Designing a minibinder against RimI

The target was ribosomal protein S18 acetylase RimI, from Hyphomicrobiales.

Target sequence: MDHIALTTFREIADTDFDDVADALIEMQAHYRAVCPARDVIIDGLRSRPAGSRILLACENDEIAGFACFSAIYPGPGLTSGFFLKELYVRHNRRGAGLGKRLMTRLAEIARQEGHGRIDWTADADDLRLQHFYEMLGGRALPEKRFFRIAGAKLKELAEM

Starting binder: MDAFEEFAAETYYEYIDNPTDEQFLQMRGIYQYFKANQDELGEEGKQELREALLEVVESIEAQ

Nothing was measured in a laboratory: every structure and outcome here was a computed prediction.

Round 1. The first replacements were R28→M and Y31→F, in the binder's second helix. The starting design had no reliable placement on RimI, so neither old residue had known partners. The variant was predicted to bind more weakly, and the start remained the baseline. Its placement was also uncertain, leaving the decline unexplained.

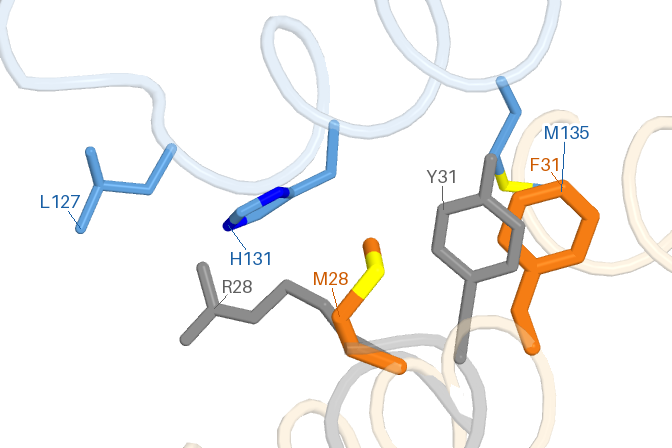
R28→M and Y31→F with target L127, H131 and M135, showing old side chains in gray, new ones in orange and target residues in blue. In every panel, a dashed line is a polar contact in that particular model; the text counts only contacts that most of the models share.

Round 2. R28→E reversed the charge of the same binder arginine, whose contacts were unknown. This was expected to be a weaker binder and was dropped. No dependable arrangement emerged to show why.

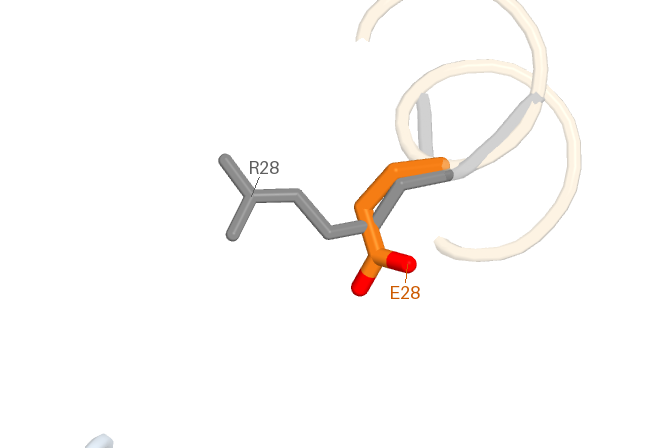
R28→E, with the old binder laid onto the new pose and no target residue near enough to draw.

Round 3. In the loop between the binder's first two helices, T20→E put an acid in place of a threonine with no assigned partner. The replacement was predicted to destabilize the complex. The baseline stayed, and the unsettled structure offered no reason.

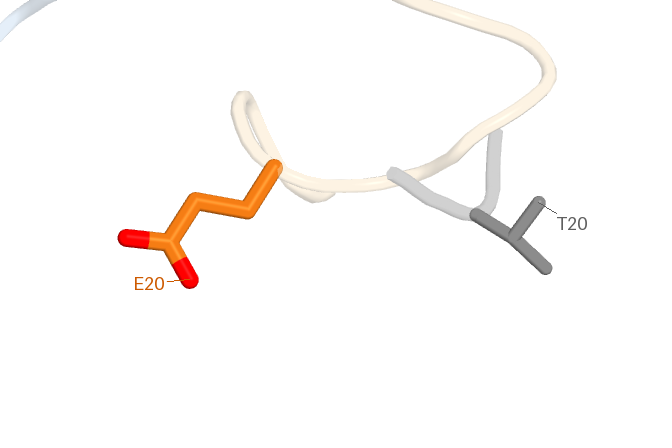
T20→E, with the old binder overlaid on the new pose and no target residue within drawing range.

Round 4. I16→T made a first-helix residue, also without established contacts, smaller and more polar. The design was predicted to bind more weakly and was set aside. Losing hydrophobic surface may have mattered, but there was no trustworthy pose to support that.

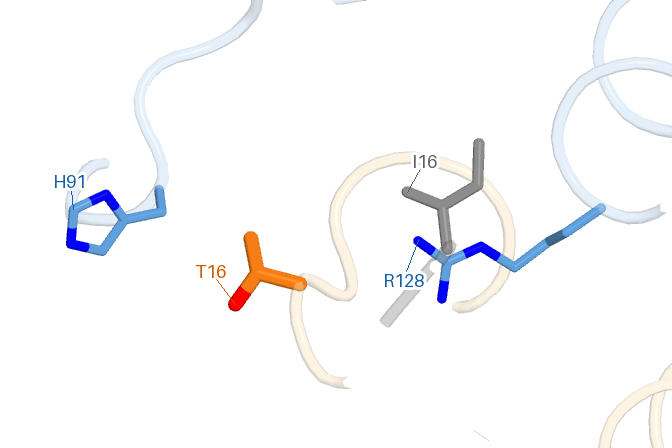
I16→T with target H91 and R128, the old binder laid onto the new pose.

Round 5. A9→V added bulk earlier in that helix, where the alanine's partners were likewise unknown. Predicted binding was about the same, so alanine stayed. The binder still had no clear place on the target.

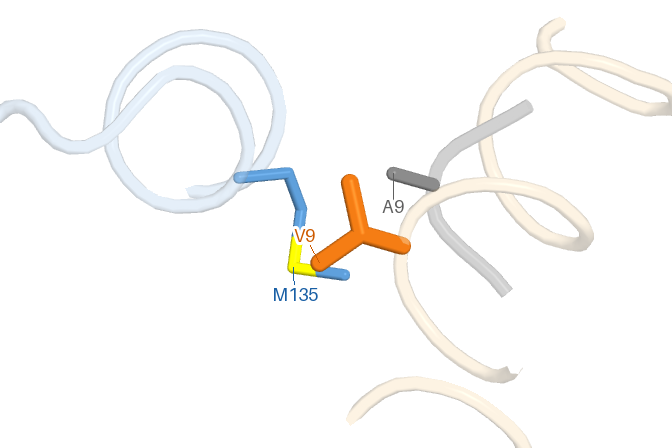
A9→V beside target M135.

Round 6. Y13→F and I16→Y changed two first-helix residues, neither with defined contacts. The pair was predicted to stabilize the complex greatly and entered the baseline. Binder F13 now nestled against target K100, F132, M135 and L136, while Y16 only grazed target G97 and R128. Removing the hydroxyl at position 13 probably suited this largely nonpolar patch, where a buried polar group would be costly, although neither replacement was tested alone.

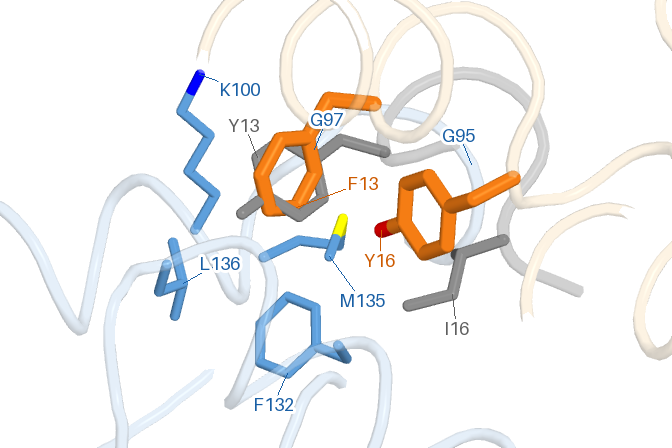
Y13→F and I16→Y with target G95, G97, K100, F132, M135 and L136.

Round 7. Next came D21→Y and R28→K in the second helix. Binder D21 had formed a salt bridge with target R128, and R28 had rested on target L127 and H131. Expected to be a far weaker binder, the variant was discarded. It could no longer be placed reliably, perhaps because tyrosine could not maintain the charge pair.

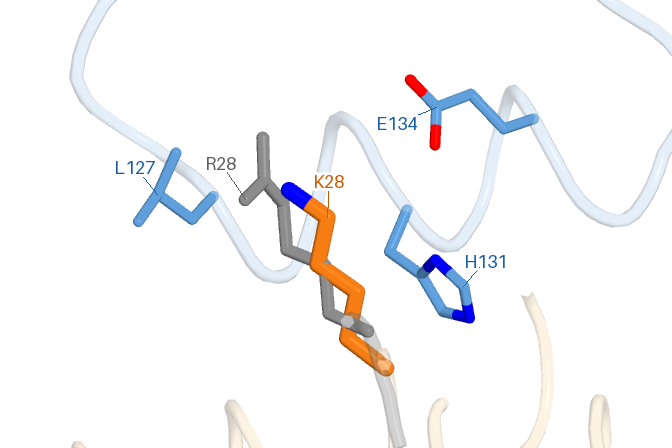
R28→K with target L127, H131 and E134.

Round 8. D21→Y alone replaced the aspartate paired with target R128. This too was predicted to bind far more weakly, and the baseline held. The defined pose vanished again, so this replacement was enough without R28→K. The salt bridge likely helped anchor the binder.

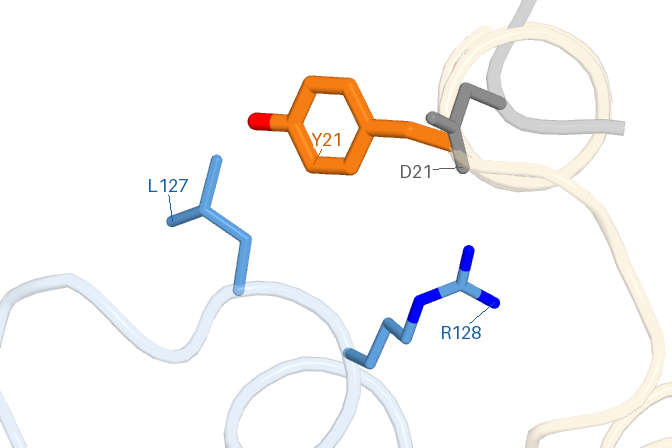
D21→Y with target L127 and R128.

Round 9. P19→L altered a loop residue that had a backbone hydrogen bond to target R128. The design was predicted to bind more tightly and became the baseline. L19 kept that bond. Elsewhere, binder Y12 gained a hydrogen bond to the backbone of target R128, Y16 settled against that arginine, and D17 met target R94, while binder Q32 lost its hydrogen bond to target E134. Releasing proline's backbone constraint may have let neighboring residues fit better.

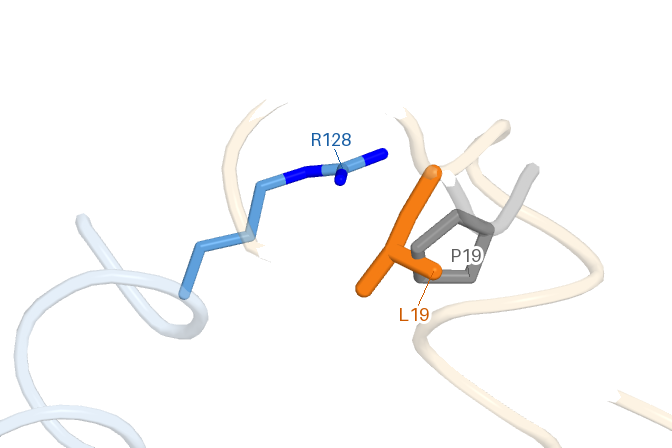
P19→L beside target R128.

Round 10. Y12→H came with R28→L. Besides bonding to the backbone of target R128, binder Y12 had lain against H131, F132 and M135; binder R28 had also touched H131. Together they were predicted to destabilize the complex severely, and neither was kept. The binder's position became uncertain. Histidine may have been too short to supply tyrosine's contacts, though R28→L could have contributed.

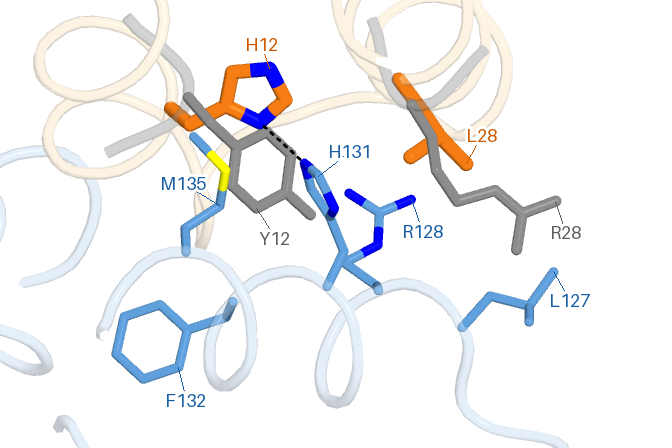
Y12→H and R28→L with target L127, R128, H131, F132 and M135.

Round 11. D21→Q, F24→Q and R28→N lined the second helix with amides. D21 had paired with target R128, F24 had covered target L127, R128 and H131, and R28 had leaned on that histidine. The result was expected to be a much weaker binder, leaving the baseline unchanged. No convincing pose remained, plausibly because a charge pair and hydrophobic packing disappeared together.

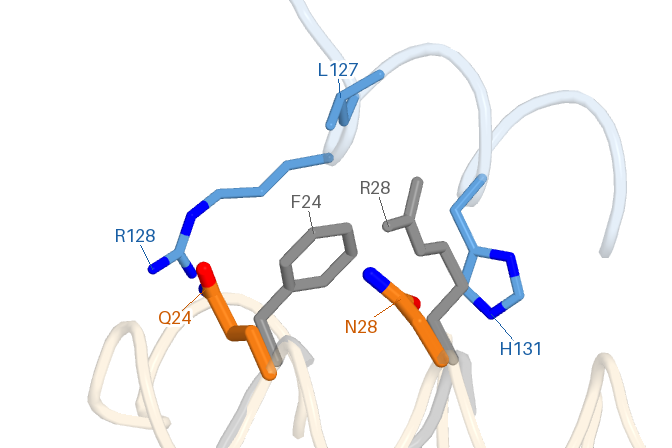
F24→Q and R28→N with target L127, R128 and H131, the variant laid onto the earlier pose.

Round 12. Y16→D and F24→D exchanged two binder rings for acids. Y16 had touched target R128 and F132, and F24 target L127, R128 and H131. The variant was predicted to bind far more weakly and was dropped. Its placement was unresolved. Despite the nearby arginine, short charged groups were probably poor substitutes for broad packing surfaces.

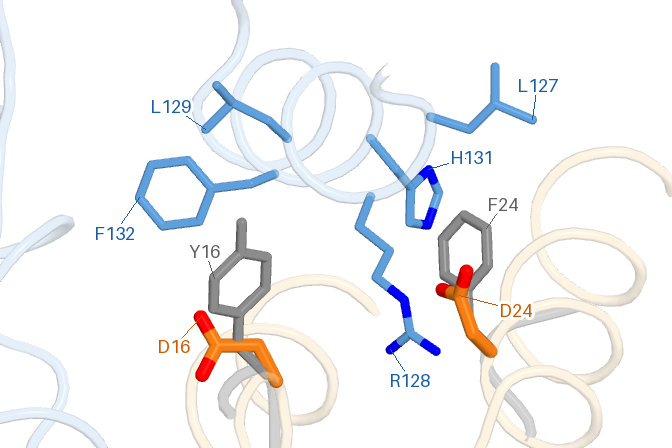
Y16→D and F24→D with target L127, R128, L129, H131 and F132, overlaid on the earlier pose.

Round 13. Y12→N and F24→Y changed the binder rings that had contacted, respectively, target H131, F132 and M135, and target L127, R128 and H131. A large destabilization of the complex was predicted, so the baseline stood. New contacts could not be assigned. Losing Y12's packing and hydrogen bond, adding a hydroxyl near target L127, or both could have been responsible.

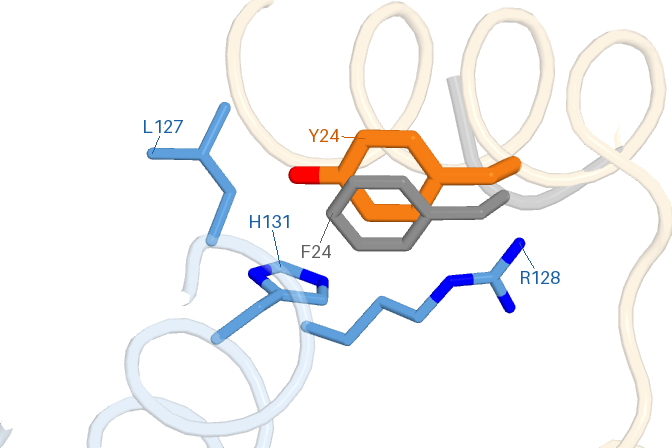
F24→Y with target L127, R128 and H131, overlaid on the earlier pose.

Round 14. F24→Q was paired with R28→Y. Both old residues had touched target H131, with F24 also reaching L127 and R128. This was expected to be a far weaker binder and was not retained. Q24 touched only target R128, while Y28 lay against target H131 and E134 and hydrogen-bonded to the latter. Binder Y12 lost its bond to target R128, and binder Y31 left H131. The new tyrosine's contacts apparently could not offset these losses.

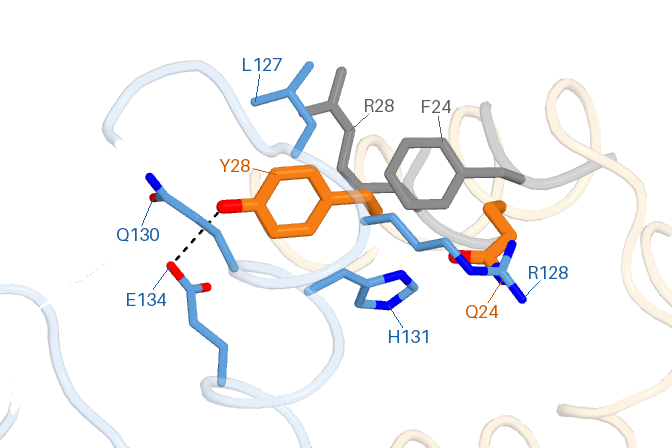
F24→Q and R28→Y with target L127, R128, Q130, H131 and E134.

Round 15. F13→Y, L19→M and F24→V were made together. F13 had occupied the patch around target F132, L19 had made a backbone bond to target R128, and F24 had spanned target L127, R128 and H131. The combination was predicted to bind much more weakly, and the baseline remained. It lacked a dependable pose. Restoring the hydroxyl at 13 or shrinking residue 24 may have spoiled the packing, but the three effects could not be separated.

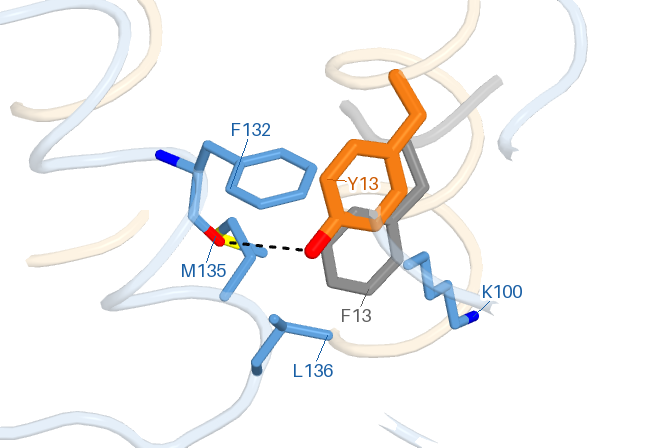
F13→Y with target K100, F132, M135 and L136.

Round 16. F13→L and E14→Y changed neighbors in the first helix. F13 had contacted target K100, F132, M135 and L136, whereas E14 had no consistent partner. The pair was predicted to stabilize the complex and was carried forward. L13 kept the same partners, and Y14 lay along target G95, A96 and G97, with backbone-to-backbone hydrogen bonds to A96 and G97. Binder N18 reached target R94, while Y16 and D17 lost their packing against target R128 and G95, respectively. Engaging the target loop plausibly helped, though neither replacement was isolated.

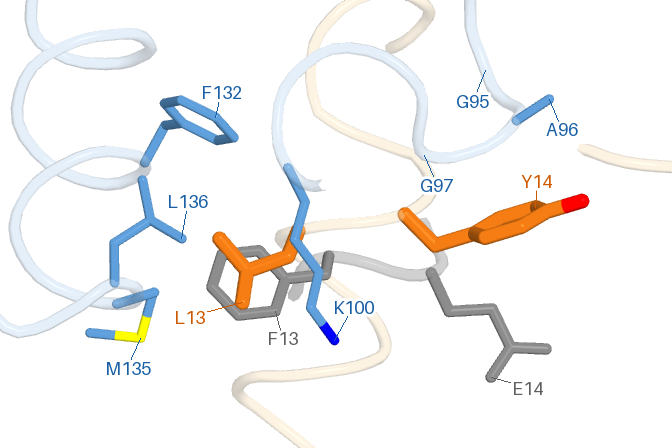
F13→L and E14→Y with target G95, A96, G97, K100, F132, M135 and L136.

Round 17. A8→Y in the first helix joined L25→R and R28→Y in the second. Of the old residues, only R28 had a steady partner, target H131. The design was expected to be a stronger binder and became the baseline. Y8 hydrogen-bonded to target H131 and pressed against it and M135, while Y28 met target L127 and H131. R25 made no lasting contact, and binder E10 lost a salt bridge with target K100. Extra aromatic packing around H131 may have outweighed that loss. Unlike in round 14, Y28 had F24 beside it, but its own contribution remained unknown.

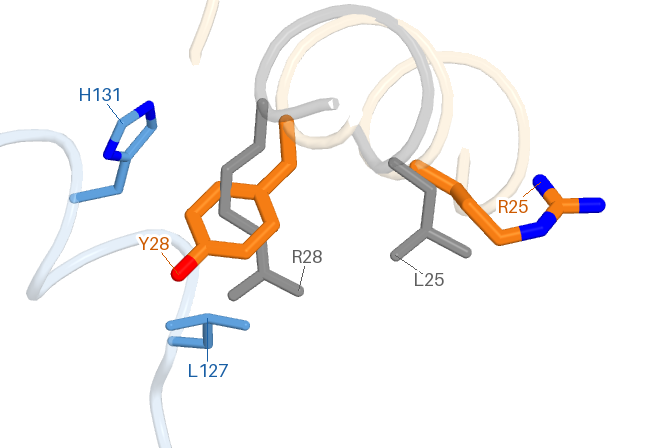
L25→R and R28→Y with target L127 and H131.

The round 17 design was the best overall, predicted to bind far more tightly than the start, with a confidently modelled interface. It carried A8→Y, Y13→L, E14→Y, I16→Y, P19→L, L25→R and R28→Y.

Final binder: MDAFEEFYAETYLYYYDNLTDEQFRQMYGIYQYFKANQDELGEEGKQELREALLEVVESIEAQ

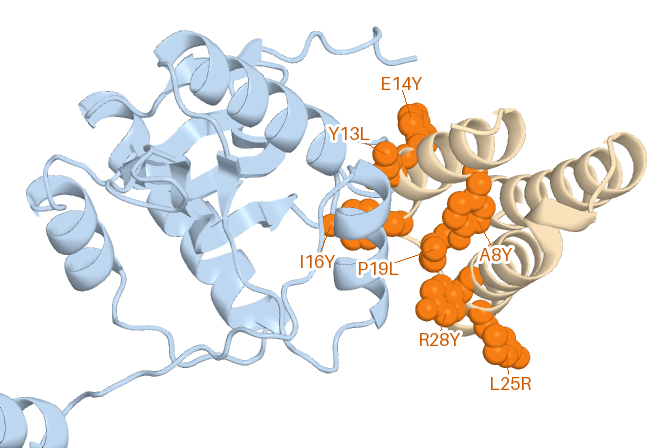
The final complex, with the target pale blue, the binder pale orange and side chains that differ from the start as orange spheres.

What, then, did RimI want from a binder? The predictions favored a nonpolar leucine or phenylalanine at binder position 13, against target K100, F132, M135 and L136. They favored tyrosine at 12, combining packing with a hydrogen bond to the target backbone, aspartate at 21 to pair with target R128, and phenylalanine at 24 over target L127 and R128. In the loop, leucine at 19 fared better than proline. Around this core, the favored design placed tyrosines at 8, 28 and 31 against target H131, at 16 against target L129 and F132, and at 14 along the target's G95 to G97 loop, although none was tested singly.

The clearest thing to avoid was trading away the salt bridge at 21, as tyrosine did. The predictions also disfavored designs with smaller polar residues at 12, 16 or 24, valine at 24, or a hydroxyl on the ring at 13 or 24, with the caution that most of that evidence came from combined replacements.